Nanobody variants against a periplasmic or secreted lipoprotein

Target, a periplasmic or secreted lipoprotein: MSELPPIAGRQVVKALGKIGYELDRQRGSHIILRQKAYPYRRITIPDHREVAKGTLRSIIRQAGLTMAEFKTLL

Starting nanobody (VHH), numbered sequentially along the chain: EVQLVESGGGLVQPGRSLTLSCAASGFSFSSSISGWYRQAPGKQRELVAAIAFSQTDYADSVKGRFTISRDNAKNSIYLQMNSLRPEDTALYYCAATPFAAGNKRYWGQGTQVTVSS

The predicted pose of the binder on its target:
């Protein structure tokens, strides 16, 4: 299993932006992304310098990606 | 219409090598997340290798033995499998998620790889 480096929320936002997620809004330390095409998913990203690994895995799953696929977007 | 066609599977002895190929139509691998998955009997389908842009990543179980590559001119991806082991026996699938297709992942029909004495 490849070890993930520490990943900031802003890096996750940039990675998902490459596959069609856009900033919807920010609520405090939470960035809300919205997919502009079907299935119009909304994903919340903590705006932290390091996103907890469990939270990151949940975000990646919500985006329909495997961890390895997500890593190719970084 | 999106199509993915795998080839290159077969029966090989442990320690040998095999190269899988996947040709795509209806989209470009150069603007997709793509990769290879495998599913052994009684197991869940698992990602083996992924490629997008100039980045690759691998499952730990194949790292150092398998290499994914992309040939943009042929609109194809490949999986070079070296030092094959019996536990690599599986149905191998090509898969791709074109950036323009939202989160839809498309699949090939699969090609069987069997590693056995």
């Amino acid at each position: 299993m490849s070890e993930l480096p520490p990943i900031a929320g802003r890096q996750v936002v940039k990675a998902l932006g490459k596959i069609g997620y856009e900033l919807d809004r920010q609520r405090g330390s939470h960035i809300i992304l919205r997919q502009k095409a079907y299935p119009y998913r909304r994903i919340t990203i903590p705006d932290h310098r390091e996103v907890a690994k469990g939270t990151l895995r949940s975000i990646i799953r919500q985006a329909g990606l495997t961890m390895a696929e997500f890593k190719t977007l970084l | 219409e999106v199509q993915l066609v795998e080839s290159g599977g077969g029966l090989v002895q442990p320690g040998r090598s095999l190269t899988l190929s996947c040709a795509a139509s209806g989209f470009s691998f150069s603007s997709s997340i793509s990769g290879w998955y495998r599913q052994a009997p009684g197991k869940q389908r698992e990602l083996v290798a992924a490629i997008a842009f100039s980045q690759t990543d691998y499952a730990d179980s194949v790292k150092g033995r398998f290499t994914i590559s992309r040939d943009n001119a042929k609109n194809s991806i490949y999986l070079q499998m070296n030092s094959l082991r019996p536990e690599d026996t599986a149905l191998y699938y090509c898969a791709a998620t074109p950036f323009a297709a939202g989160n839809k992942r498309y699949w090939g029909q699969g090609t069987q790889v069997t590693v056995s004495s």

All structures and binding outcomes described here are computational predictions, and none comes from an assay.

Design 1. Binder Phe53, in CDR2, is mutated to Glu, and the predicted result is, in a word, worse. Neither this design nor its parent, the starting nanobody, has a reliable pose, so contacts cannot explain the result. The position may prefer a hydrophobic ring to a charge.

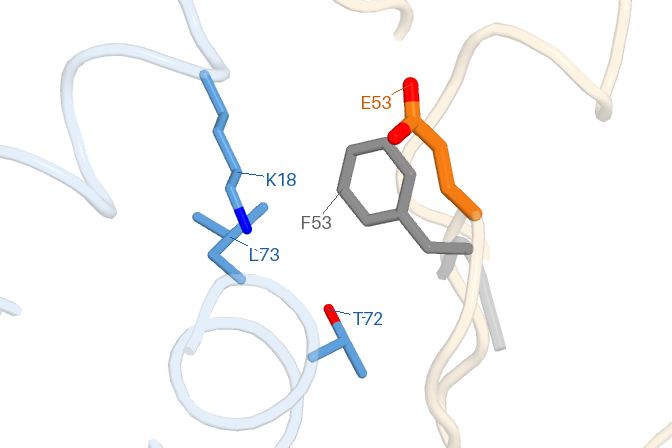
Phe53 to Glu, with the old side chain in gray, the new one in orange, and target Lys18, Thr72 and Leu73 in blue. Here and below, any dashes link polar atoms that lie close in one sampled model; the text counts only contacts that most of the models share.

Design 2. Predicted binding after the CDR3 mutation Phe99 to Gly is weaker. The pose is uncertain, but glycine removes the side chain and loosens the backbone, and either effect could be costly.

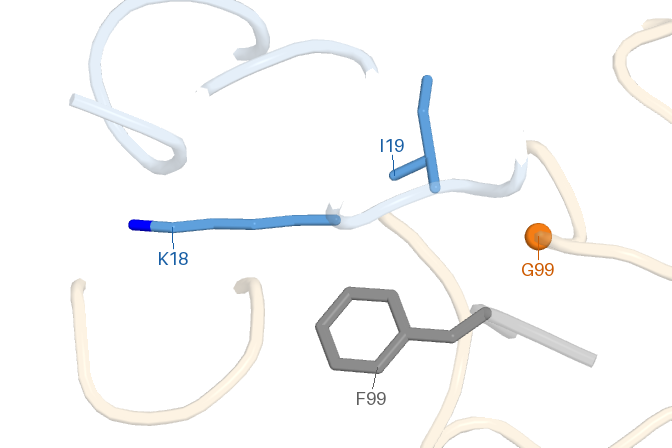
Phe99 to Gly, with target Lys18 and Ile19.

Design 3. Phe99 to Glu, at the same binder position, is modelled as an affinity-reducing change. No dependable pose emerges. Since both Gly and Glu fall short of Phe, loss of the hydrophobic ring is the simplest shared explanation.

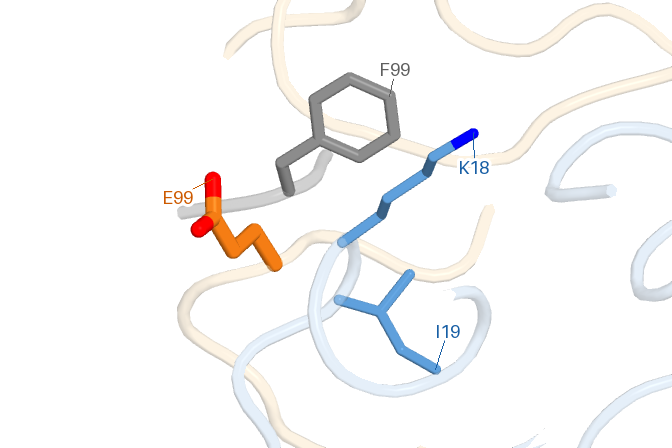
Phe99 to Glu, with target Lys18 and Ile19.

Design 4. For Ile33 to Thr, in CDR1, the one-word prediction is worse. Threonine keeps the branched shape but is smaller and more polar. Reduced hydrophobic surface may be responsible, although the complex is too uncertain to show it.

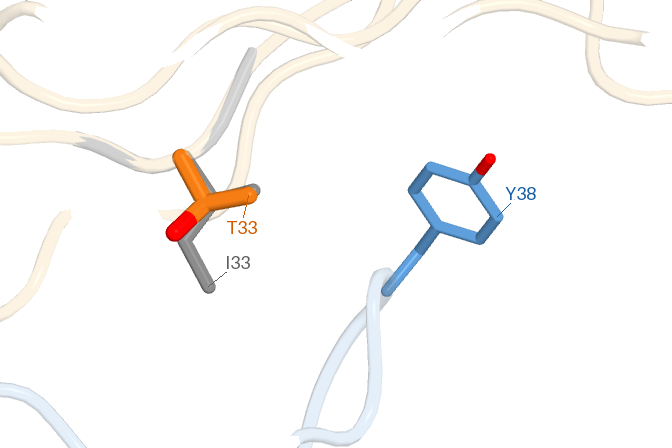
Ile33 to Thr, with target Tyr38 and the parent overlaid on the new pose.

Design 5. Binding after Ala50 to Thr, in CDR2, is computed to be weaker. Contacts cannot be assigned, but the site may have little room for a branched, polar side chain.

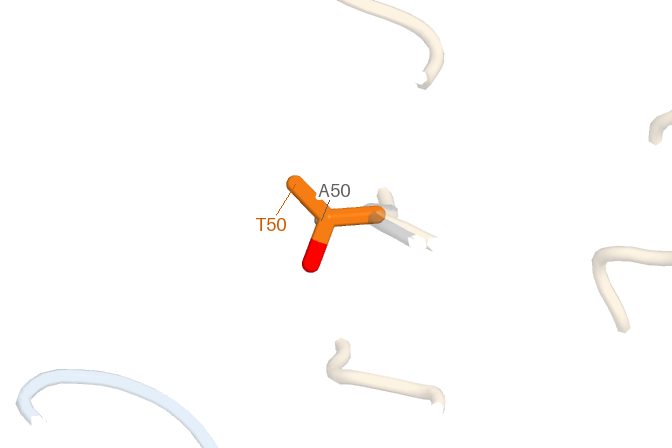
Ala50 to Thr, with the parent overlaid on the new pose.

Design 6. The CDR3 mutation Asn103 to Gln is predicted to be roughly affinity-neutral, and it is not kept. Glutamine retains the amide and adds one methylene, which may be why it is tolerated. The binding geometry remains unsettled.

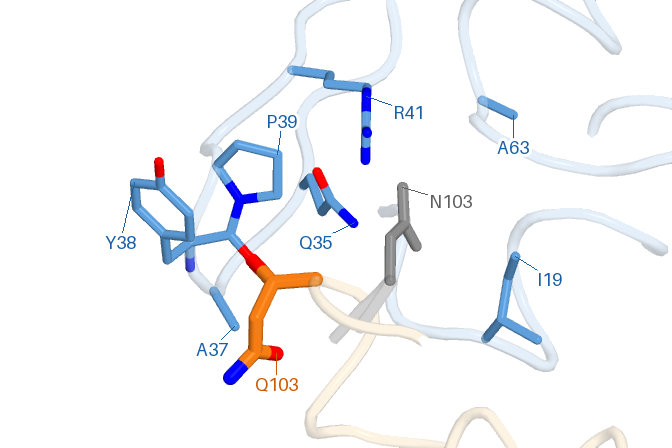
Asn103 to Gln, with target residues including Ile19, Gln35, Arg41 and Ala63.

Design 7. The computed verdict on Arg105 to Tyr, in CDR3, is worse. A flexible, positively charged side chain gives way to a neutral ring. The charge may matter, but neither model is reliable enough to identify a partner for it.

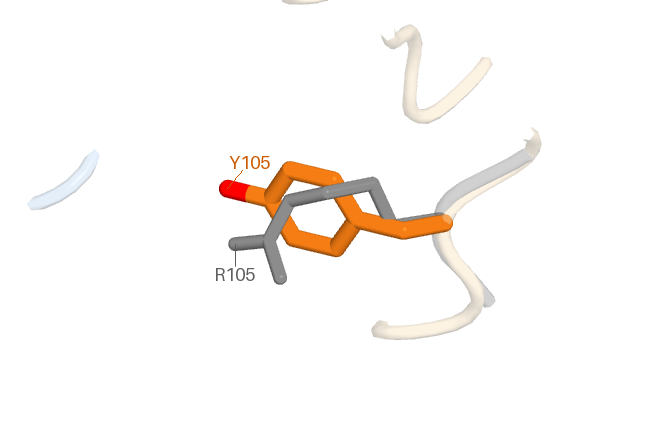
Arg105 to Tyr, with the parent superimposed on the new pose.

Design 8. Expected binding after Gln55 to Tyr, in CDR2, is weaker. A bulky ring may fit this position less well than an amide, though there is no trustworthy pose to check this against.

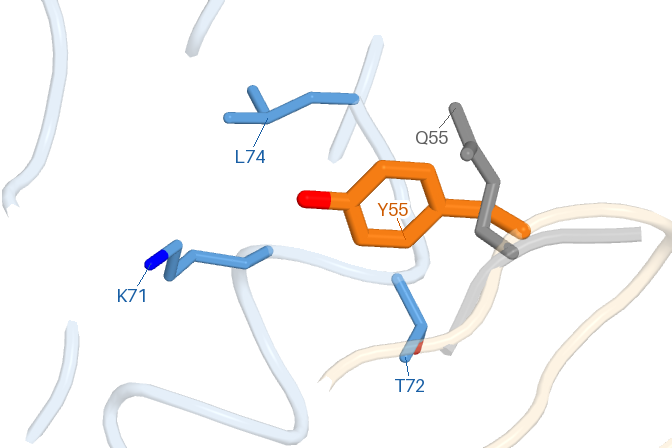
Gln55 to Tyr, with target Lys71, Thr72 and Leu74.

Design 9. Ile51 to Gly, also in CDR2, reduces predicted affinity. Placement on the target is again unclear. Removing a branched hydrophobic side chain could leave the loop less well supported.

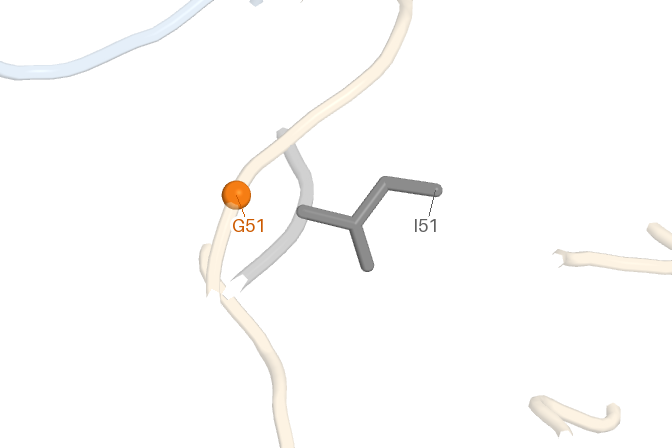
Ile51 to Gly, with the parent superimposed on the new pose.

Design 10. For Gln55 to Asn, in CDR2, the prediction is, in a word, better. Unlike its parent, this design has a well-defined pose, in which Asn55 rests against target Thr72 and hydrogen-bonds to its backbone. The shorter amide probably meets that backbone at a distance that suits neither Gln nor Tyr. This design becomes the parent.

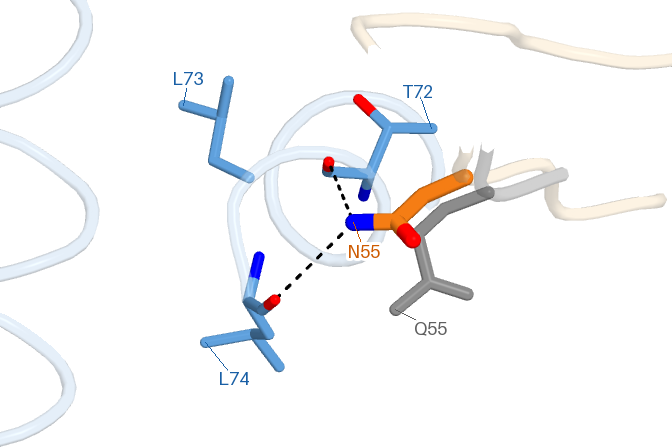
Gln55 to Asn, with target Thr72, Leu73 and Leu74.

Design 11. Modelled binding after Asp57 to Tyr, in CDR2, is weaker. In the parent, Asp57 forms a salt bridge with target Lys71, lies against target Ala68 and Lys71, and hydrogen-bonds to target Ser2. With tyrosine the pose becomes uncertain, plausibly because a neutral ring cannot replace the charge pair.

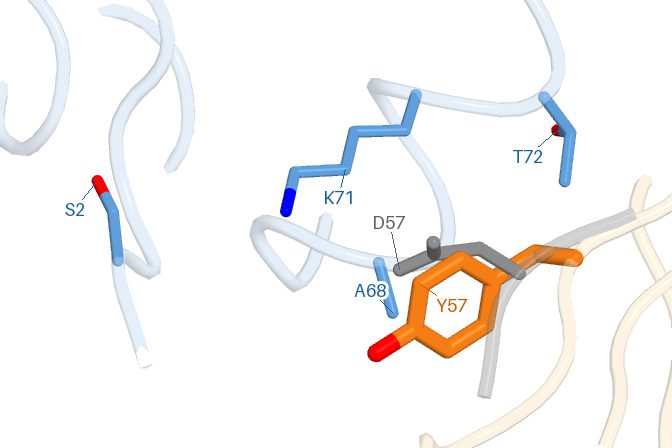
Asp57 to Tyr, with target Ser2, Ala68, Lys71 and Thr72.

Design 12. Asn103 to Phe, in CDR3, is computed to be an affinity-reducing change. The parent's Asn103 contacts target Arg41 and hydrogen-bonds to the backbone of target Ala63, whereas the Phe design cannot be placed reliably. Together with the tolerance of Gln, this suggests that the position needs a side chain able to form hydrogen bonds.

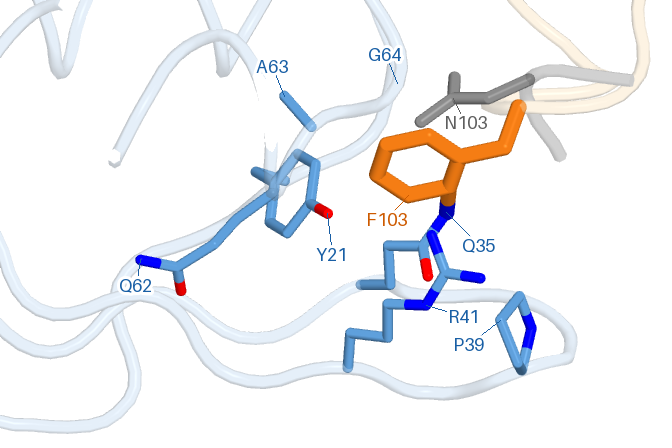
Asn103 to Phe, with target residues including Gln35, Arg41 and Ala63.

Design 13. Ala101 to Asn, in CDR3, is summed up by the prediction as far better. Ala101 makes no consistent contact and Asn101 only grazes target Tyr38, so direct contact explains little. The larger changes are next door: the backbone of binder Gly102 gains hydrogen bonds to target Gln35 and Arg41, and binder Asn103 gains one to the backbone of target Ile19. A hydrogen bond from the backbone of binder Tyr58 to target Ser2 is lost. Asn101 may favor a loop shape that presents its neighbors to the target. The design, carrying Asn55 and Asn101, becomes the parent.

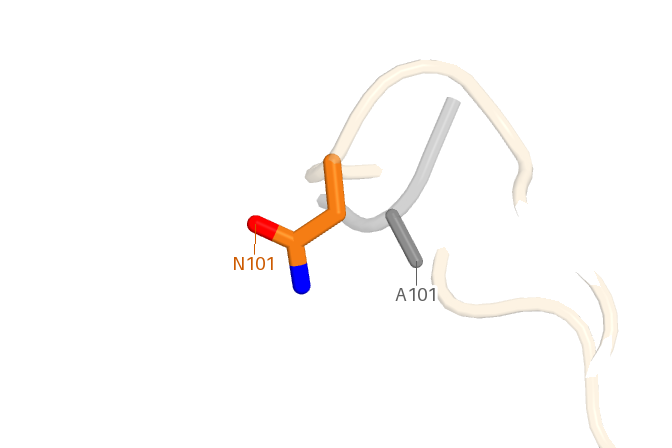
Close-up of Ala101 to Asn in the binder.

Design 14. Predicted binding after Thr97 to Ile, in CDR3, is stronger. Thr97 has no persistent contact, while Ile97 lightly brushes target Gly64, Leu65 and Glu69. Binder Asp60 loses its hydrogen bond to the backbone of target Met1. The new contacts are marginal, but a compact nonpolar side chain may fill space near target Leu65 without crowding it. Ile97 is carried forward with Asn55 and Asn101.

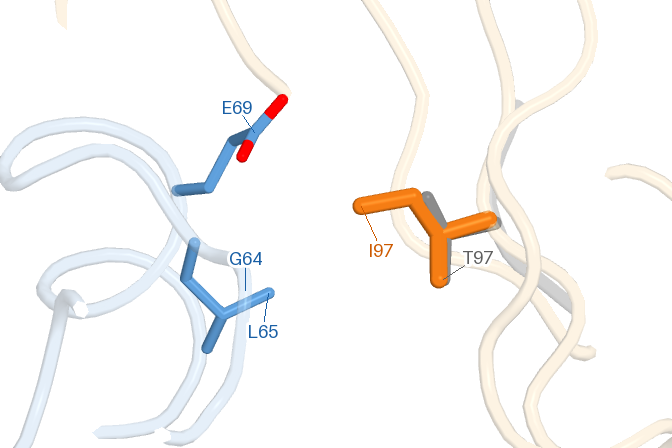
Thr97 to Ile, with target Gly64, Leu65 and Glu69.

Design 15. In the modelled complex, binder Ile97 to Arg is a strongly affinity-reducing change. Arginine replaces the light contacts of isoleucine with a salt bridge to target Glu69 and a hydrogen bond to the backbone of target Gly64. However, binder Ile33 no longer packs against target Leu65, and binder Gly102 loses its backbone hydrogen bond to target Arg41. The long, charged side chain appears to disturb interactions worth more than those it adds, and the parent keeps Ile97.

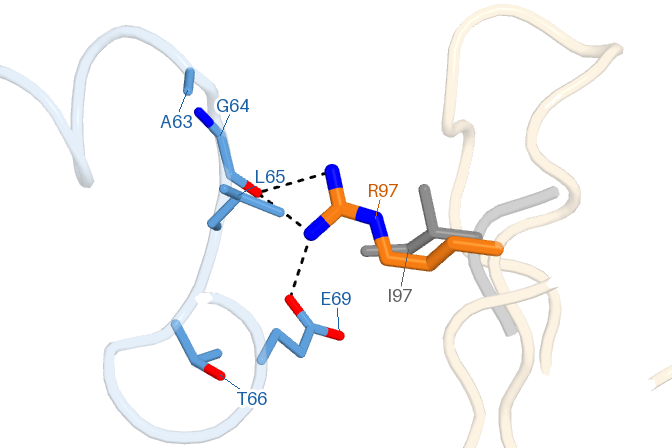
Ile97 to Arg, with target residues including Gly64, Leu65 and Glu69.

Design 16. For Ala52 to His, in CDR2, the computed result is, in short, far worse. Ala52 only skims target Thr72 and Leu73, whereas histidine presses against both and hydrogen-bonds to the Thr72 backbone. Binder Asp60 also regains its bond to the backbone of target Met1. In exchange, binder Ile33 and Phe53 lose their packing against target Leu65 and Lys18, respectively, and binder Asn55 loses a hydrogen bond to the backbone of target Leu74. The larger ring probably acts as a wedge that shifts the surrounding interface.

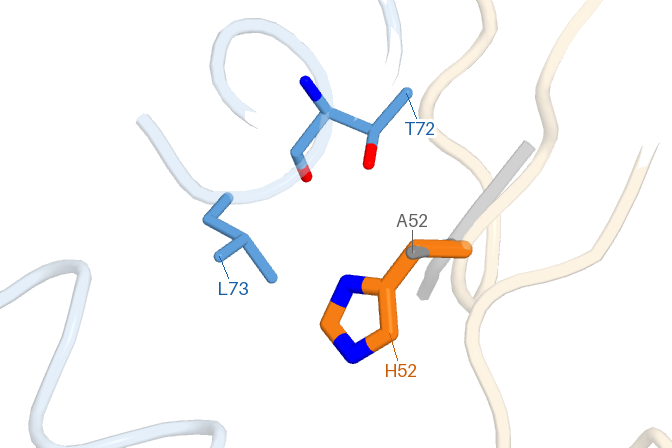
Ala52 to His, with target Thr72 and Leu73.

Design 17. Binding after Ser28 to Thr, in CDR1, is expected to be about the same. Neither residue makes a lasting contact with the target, consistent with a conservative change outside the interface. The parent is unchanged.

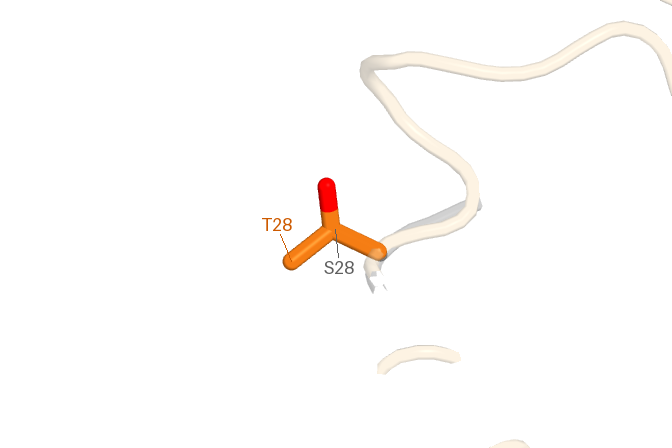
Close-up of Ser28 to Thr in the binder.

Design 18. The CDR3 mutation Asn103 to Asp sharply reduces predicted affinity. In the parent, Asn103 sits against target Ile19 and hydrogen-bonds to its backbone and to target Gln35. Aspartate instead contacts target Pro39 and forms a salt bridge with target Arg41. Binder Gly102 loses its backbone bonds to target Gln35 and Arg41, and binder Ile33 loses its packing against target Leu65. Unlike Asn and Gln, neither Asp nor Phe has a side-chain hydrogen-bond donor, which may explain why both fare poorly. The new charge may also draw the loop out of position.

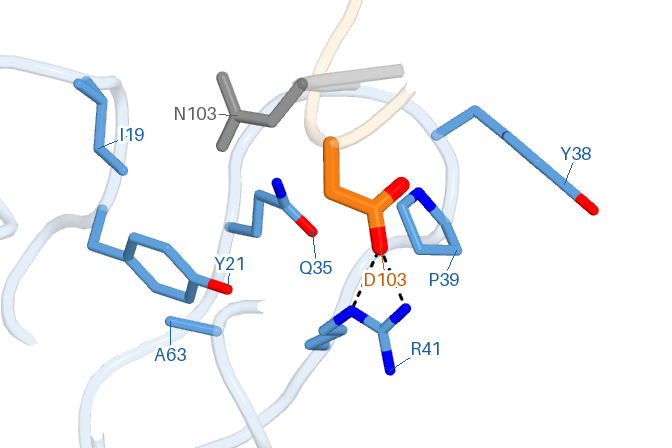
Asn103 to Asp, with target residues including Ile19, Gln35, Pro39 and Arg41.

The best design overall is design 14, which combines Gln55 to Asn, Thr97 to Ile and Ala101 to Asn. It is predicted to bind far better than the starting nanobody, and its interface is modelled with confidence.

Its sequence: EVQLVESGGGLVQPGRSLTLSCAASGFSFSSSISGWYRQAPGKQRELVAAIAFSNTDYADSVKGRFTISRDNAKNSIYLQMNSLRPEDTALYYCAAIPFANGNKRYWGQGTQVTVSS

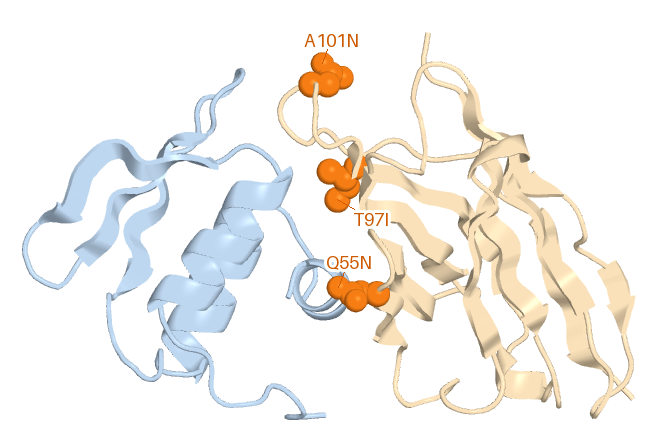
The whole final complex, with the target in pale blue, the binder in pale orange and the side chains that differ from the start as orange spheres.

Against this target, the predictions favor hydrophobic packing along the helix that carries target Ala68 to Leu73, and along the loop before it. Binder Ile33 covers target Leu65, Glu69 and Leu73, while binder Leu47 and Ala50 meet target Ala68. Aromatic side chains are favored at binder positions 53 and 99, where Phe53 lies against target Lys18 and Leu73, and Phe99 against target Ile19.

Around this packing, the predictions favor closely matched polar groups. Binder Asp57 pairs with target Lys71, and binder Arg105 with target Glu69, which also takes a hydrogen bond from framework Tyr37. A short amide at binder position 55 reaches the backbone of target Thr72 and Leu74. A neutral amide at binder position 103 engages target Ile19 and Gln35, while the adjacent Gly102 backbone bonds to target Gln35 and Arg41. Binder Asn101 and Ile97 are preferred despite making little direct contact.

The predictions disfavor replacing the binder's hydrophobic residues with glycine or polar ones, and exchanging its paired charges for tyrosine. The largest predicted losses come from bulk at binder position 52, a long positive side chain at 97 and a negative one at 103, each of which adds a local hydrogen bond or salt bridge while contacts elsewhere in the interface are lost.